The target is a phenol hydroxylase subunit from Moraxellaceae.

Target sequence: MQLNKYIRVTGGIDDRFVEFDFAIGDPTLFVELVLPKEAFEAFCKNNQVIHMTKEQEQINDALEDKWRYGIEPTIVRQALKE

Starting antibody Fv, numbered sequentially along each chain: VH: QVQLVQSGAEVKKPGSSVKVSCKASGGSFSMYQTSWVRQAPGQGLEWMGWIILILGLENYAQKFQGRVIITADESSNTAYMELNSLKSEDTAVYYCAKSDIWRPPGDPHSSNYGMDIWGQGTMVTVSS VL: DIVLTQTPLSLPVSLGDQASISCRSSQSLPQISPLISIHWYLQKPGQSPKLLIYKTSNRASGVPDRFSGSGSGTDFTLKISRVEAEDLGVYFCSQSSASLPVTFGAGTKLELK

Computed backbone of the complex, before any changes:
């Protein structure tokens, strides 16, 4: 069974680099990557990525807002120890 | 708890190659960024490259481009670093180290958490 | 290519002293990418390096609160409020992200006077 692979472009510097979030299966659990533009394009093709929907982006932004206002230490510490 | 165990010390002649292994236990290897870092006697730390198996990504320090190959085998939970065309200045302790890169849901922090687990190091001596 | 310059290279102290170690980046890190972070490692004699501080100011598990990190842009600092014998060794700063090359500073040896 092949899981969906999601991206969200979040920025870039000098048009040479693309900053993006990448997730496998669960859009809320992602890695932040920065790649040169050509490497980004190859990465997206090789992984057959799906862009996150507006709703998925809004959920991630809302979760980040909740974390900032009081939940942060427990989640981060558990992830780092596993 | 993840632990990294490296292969034993090696003595090599100039012009030969060395392949150092790094076996992970207590956790999945494929989702971490695994770096190779060396330290010549009395010197500082020198990053050689990393691999992230599940992403199909790797990166190498420019100094080692063309001489170093970093690979990983998910079935054995082991990473490898091969250094070719050895020279006497390649005499060093070689470390593997892993970094967590996945953000927990909602975590606003950068998805790089530093190299939190290191192997014990592998001494490679290059002498004629 | 990001060069990290540590100062001082050798820091002689007496036990109980405050200590401060500087790590200066050749380029402003947010101008390259906001995804780049500074970390600090301690290597005690005969041991592998150990993570001390990650993402500028966060103490790794088991690190005493006498260690603190701070900084932004090009200038980063590690401070030890009261040096203990177990703190002696070489301190390295490093910059990294999930997808770009890593660099280390040259190291700062914390040693007894």

All structures and effects described here are computed predictions, and none has been confirmed by experiment.

What does VL S97->Y do in CDR-L3?

Result: It is predicted to stabilize the complex. Serine only grazes target V34, whereas tyrosine packs against target I13, E19 and V34 and hydrogen bonds to E19. A ring with a polar tip probably suits this partly hydrophobic, partly charged surface. Nearby, VL A98 gains packing on target L33 and V34, although VL P34 and L35 give up some of theirs. Y97 enters the parent sequence, on which the next substitutions are made.

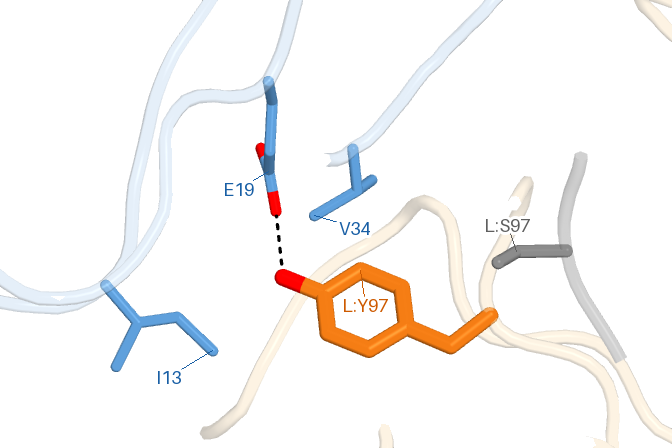
VL S97->Y by target I13, E19 and V34 (blue), with the old side chain gray, the new one orange and the old binder laid onto the new pose. These views use one predicted model apiece and draw its polar contacts as dashes; the discussion ignores those that don't recur across predictions.

How do VH D107->I in CDR-H3 and VL A98->M in CDR-L3 fare together?

Result: The pair is predicted to be severely damaging and is dropped. VH I107 loses the aspartate's faint contact with target W67, and VL M98 keeps target L33 but loses V34. Methionine may be too long for alanine's place, though either substitution could be responsible.

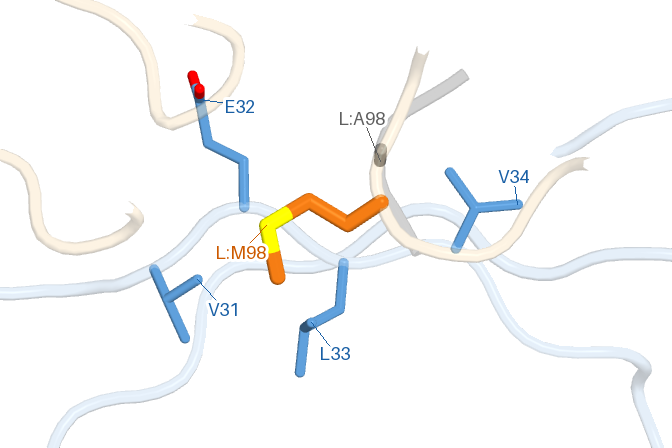
VL A98->M near target V31, E32, L33 and V34.

What follows from VH P108->A in CDR-H3 with VL L35->G in CDR-L1?

Result: Together they are predicted to destabilize the complex, so the parent sequence stays. VH A108 brushes target W67 much as proline does, but VL G35 has no side chain to replace leucine's packing on target E19. That loss is a plausible cause, as is greater flexibility in either loop.

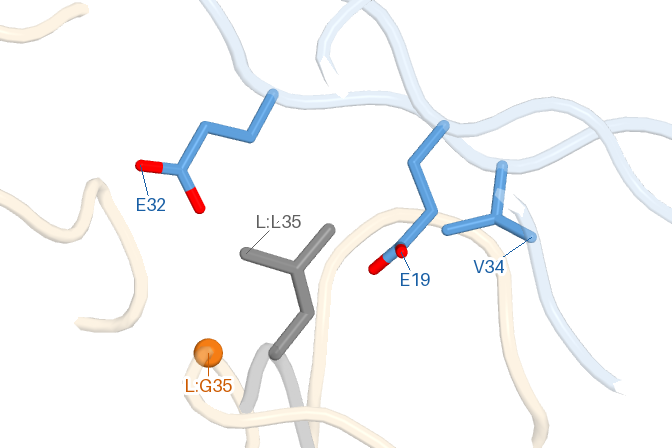
VL L35->G near target E19, E32 and V34.

Does the isomer swap VL L100->I in CDR-L3 matter?

Result: It is predicted to be damaging and is not kept. Leucine rests on target F17 and V34, while isoleucine only skims V34. VL Y97 also loses target I13 and its hydrogen bond to E19. Branching closer to the backbone seems to fit less well and to unsettle the neighbors.

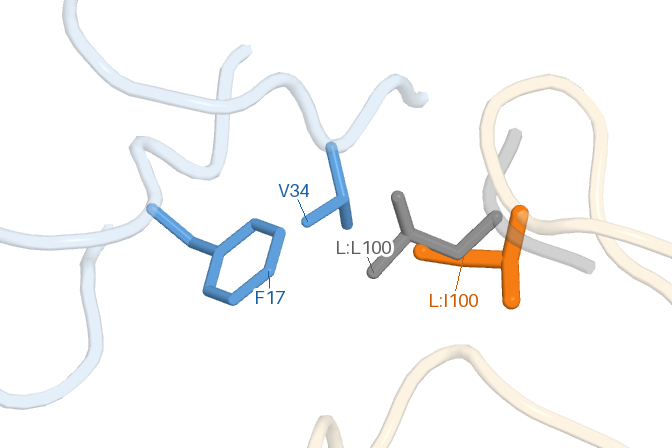
VL L100->I beside target F17 and V34.

What about VH I101->L in CDR-H3 with VL L100->K?

Result: The complex is predicted to be strongly destabilized, and both are discarded. VH L101 still meets target V31, and VL K100 still meets target F17 and V34, although VL A98 loses V34. These contacts hardly explain so large an effect. Placing a charge against hydrophobic residues may be costly, but the lysine is not tested alone.

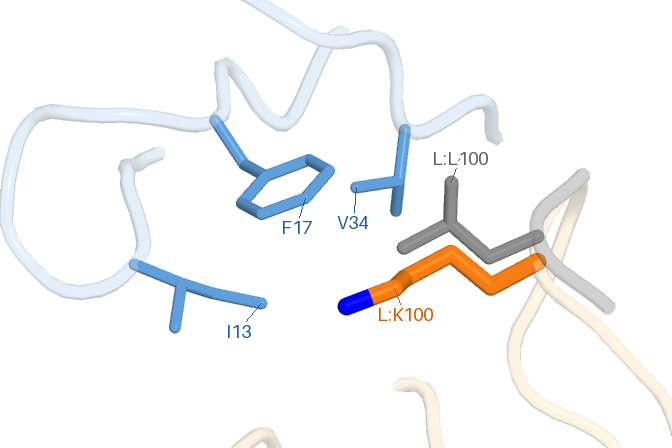
VL L100->K beside target I13, F17 and V34.

What happens with VL S33->G in CDR-L1 and VL S99->G in CDR-L3?

Result: This combination is predicted to be damaging, leaving the parent sequence unchanged. VL S33 hydrogen bonds to target E19 and VL S99 to the backbone of target V34, and the glycines keep neither bond. VL Y97 loses its bond to E19 too. A new backbone hydrogen bond between VL A98 and target V34 apparently cannot compensate.

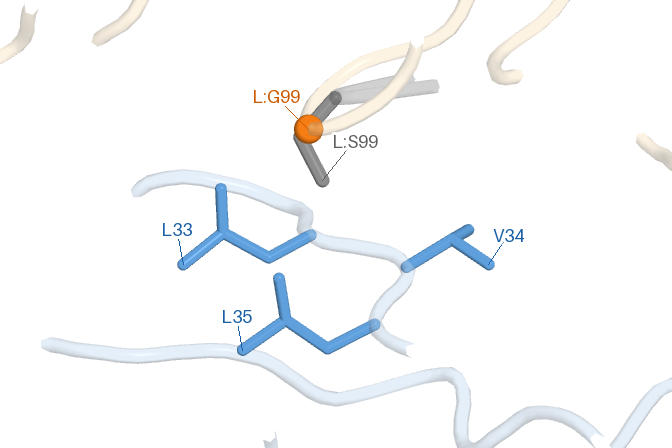
VL S99->G next to target L33, V34 and L35.

What comes of VH P104->S and VH P105->A, adjacent in CDR-H3?

Result: The pair is predicted to be advantageous. VH S104, like the proline, touches the target only lightly. VH A105 retains packing on target T28 and L63, adds N60 and forms a backbone hydrogen bond with T28. Unlike proline, alanine has a backbone NH to donate, which may explain the gain, although the two substitutions are not separated. Both join the parent sequence.

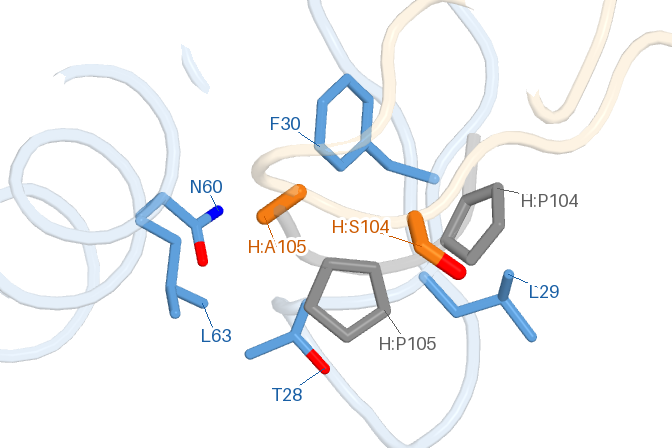
VH P104->S and P105->A near target T28, L29, F30, N60 and L63.

How does VL P34->R in CDR-L1 affect the complex?

Result: It is predicted to be tolerated, with no clear gain, and is not adopted. Proline has no stable target contact here, while arginine forms a salt bridge with target E32. VH R103 already pairs with that glutamate, so another positive charge may add little.

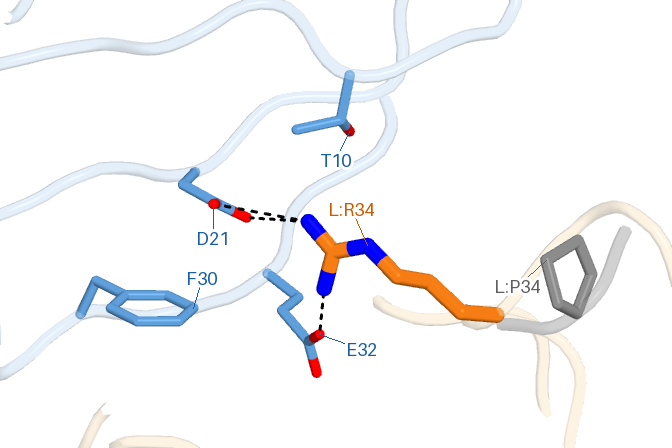
VL P34->R near target T10, D21, F30 and E32.

What is the effect of VH I101->F with VL A98->F?

Result: They are predicted to destabilize the complex greatly and are set aside. VH F101 still packs on target V31. VL F98 keeps target L33 but loses V34, as methionine does, and VL Y97 leaves target E19. Position 98 may have little room, but neither position is varied alone, so the cause remains open.

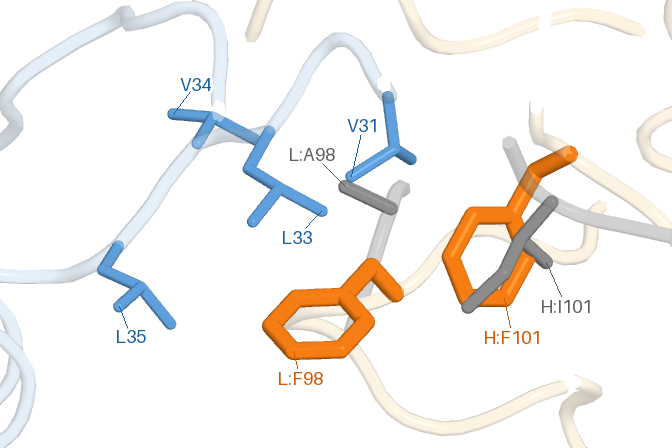
VH I101->F and VL A98->F near target V31, L33, V34 and L35, with the old binder laid onto the new pose.

How does CDR-H3 respond to VH G106->A and VH H109->E?

Result: The predicted effect is neutral, and the parent sequence stands. Glycine's backbone hydrogen bond to target E64 gives way to alanine's light contact with target L63 and W67. VH E109 packs on W67 more fully than histidine, and VH P108 gains target E64. The losses and gains may cancel.

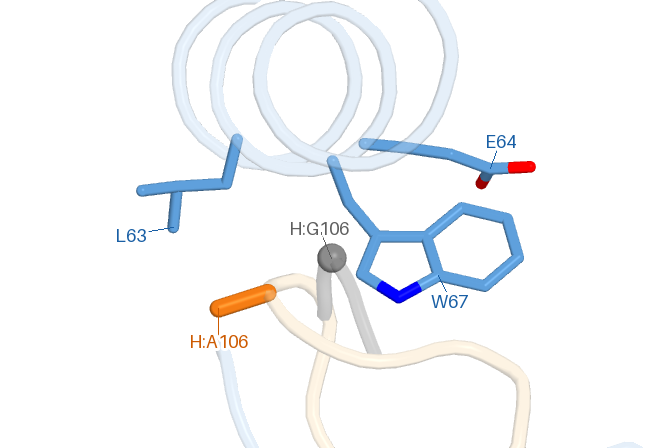
VH G106->A by target L63, E64 and W67.

What do VH L55->W in CDR-H2 and VL S99->T do together?

Result: They are predicted to be highly damaging and are rejected. In the parent sequence, VH L55 sits against target F22 and L33, and VL S99 bonds to the target V34 backbone. The variant cannot be placed on the target reliably, so its contacts are unknown. Tryptophan may be too bulky for this hydrophobic patch.

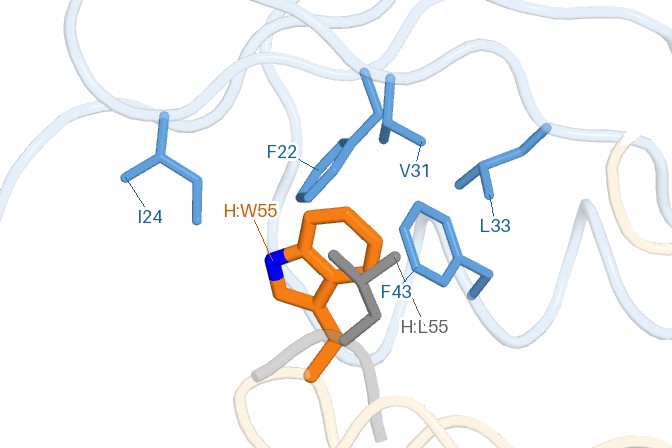
VH L55->W with target F22, I24, V31, L33 and F43.

What does VH R103->F do in CDR-H3?

Result: On its own, it is predicted to destabilize the complex severely, so arginine stays. Phenylalanine preserves the packing and backbone hydrogen bond with target F30 but cannot form arginine's salt bridges to target E32 and E64. The pose shifts, and VH G106 and Y113 lose their hydrogen bonds to those same residues. The positive charge appears to anchor the loop between the glutamates.

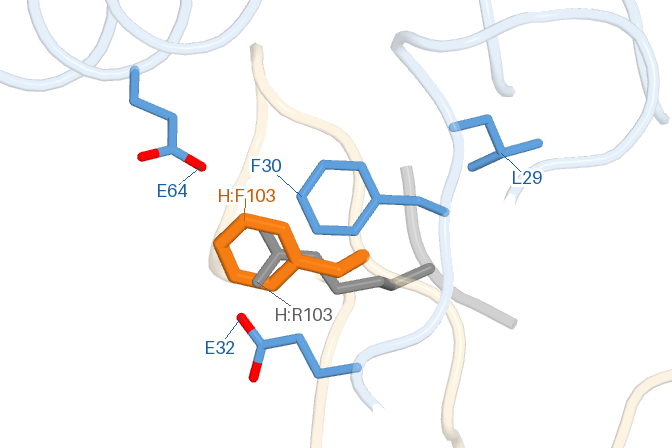
VH R103->F among target L29, F30, E32 and E64.

How do VL S33->E and VL S99->M compare with the serines?

Result: The pair is predicted to be damaging and is not carried forward. VL E33 loses the hydrogen bond to target E19, which it may repel. VL M99 packs on target V34 and L35 but lacks the hydroxyl for the backbone bond. VL Y97 also loses E19, and VL L100 loses V34. As with the glycines, both serine hydrogen bonds disappear together.

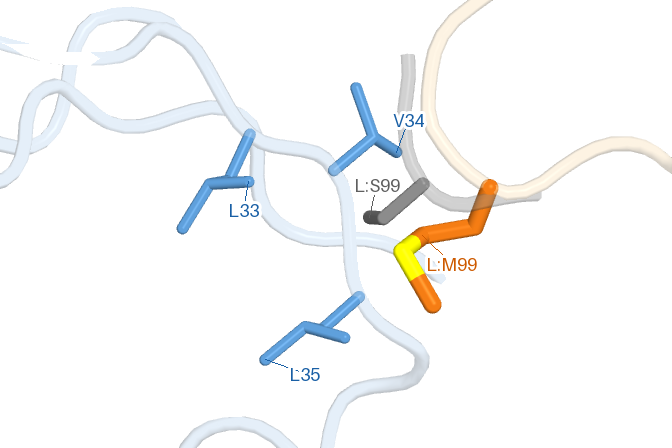
VL S99->M next to target L33, V34 and L35.

What about VH L55->P with VH G106->K?

Result: These are predicted to be tolerated without advantage, so the parent sequence remains. VH P55 keeps target F22 and exchanges L33 for F43, while VH I54 loses target I24. VH K106 trades the backbone bond to target E64 for packing on L63 and L80. A compact hydrophobic residue seems acceptable at 55, unless the lysine masks a cost.

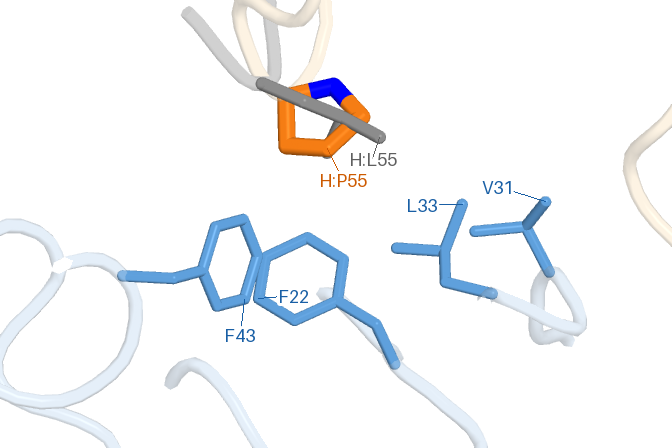
VH L55->P beside target F22, V31, L33 and F43.

What does VL S99->T do by itself?

Result: It is predicted to leave stability about the same and is not adopted. Threonine retains a hydroxyl and the hydrogen bond to the target V34 backbone. This points to VH L55->W as the likely source of the damage when the two are combined.

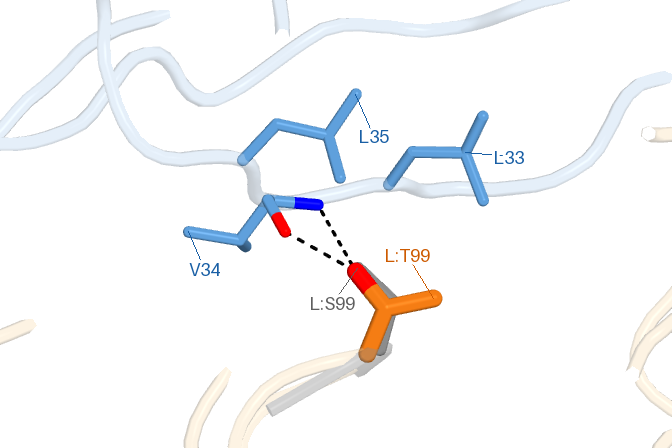
VL S99->T next to target L33, V34 and L35.

How does VH G106->A fare alongside VH S111->G, also in CDR-H3?

Result: This pair is predicted to stabilize the complex and enters the parent sequence. VH A106 packs on target L63 in place of glycine's bond to E64, and VH P108 gains packing on E64. Position 111 has no lasting target contact before or after. Since A106 brings no gain when paired with VH E109, G111 may help by letting the loop settle, but the contacts do not show this.

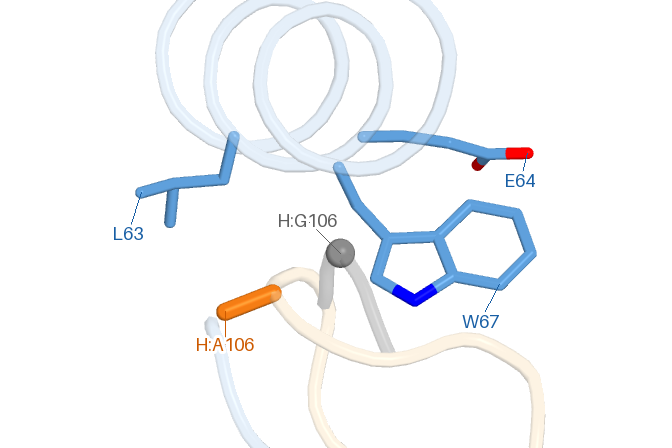
VH G106->A by target L63, E64 and W67.

The best design carries VL S97->Y and VH P104->S, P105->A, G106->A and S111->G. It is predicted to form a much more stable complex than the starting antibody, with a confidently modelled interface.

Final sequence: VH: QVQLVQSGAEVKKPGSSVKVSCKASGGSFSMYQTSWVRQAPGQGLEWMGWIILILGLENYAQKFQGRVIITADESSNTAYMELNSLKSEDTAVYYCAKSDIWRSAADPHSGNYGMDIWGQGTMVTVSS VL: DIVLTQTPLSLPVSLGDQASISCRSSQSLPQISPLISIHWYLQKPGQSPKLLIYKTSNRASGVPDRFSGSGSGTDFTLKISRVEAEDLGVYFCSQSYASLPVTFGAGTKLELK

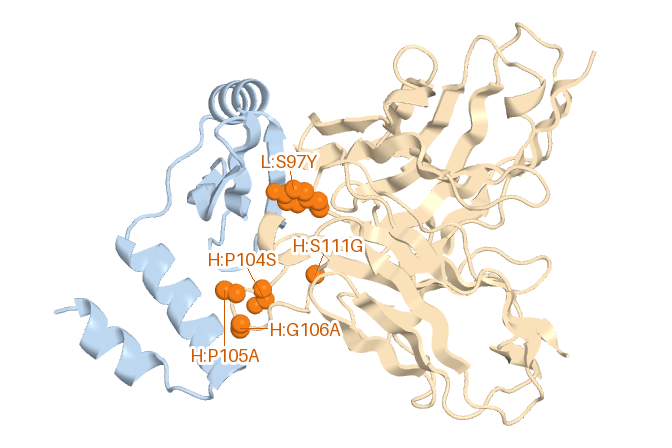
The final complex, with the target pale blue, the binder pale orange and side chains that differ from the start as orange spheres.

For this target, the predictions favor a positive side chain at VH 103, between target E32 and E64, and hydrophobic cover for target F22, I24, F30, V31, L33 and F43 from VH I54, L55, L57, I101 and W102. They also favor alanines at VH 105 and 106 against target L63, with a backbone bond from 105 to target T28, though this evidence comes from paired substitutions.

On the light chain, the preferred residues are tyrosine at VL 97 across target I13, E19 and V34, leucine at VL 100 against target F17 and V34, and probably alanine at VL 98 and leucine at VL 35. Small hydroxyl side chains appear to suit VL 33, facing target E19, and VL 99, facing the target V34 backbone.

The predictions argue against removing the charge at VH 103, placing tryptophan at VH 55 or putting isoleucine at VL 100. Less certainly, they disfavor enlarging VL 98, replacing VH I101, adding a charge at VL 100 or removing both serine hydroxyls.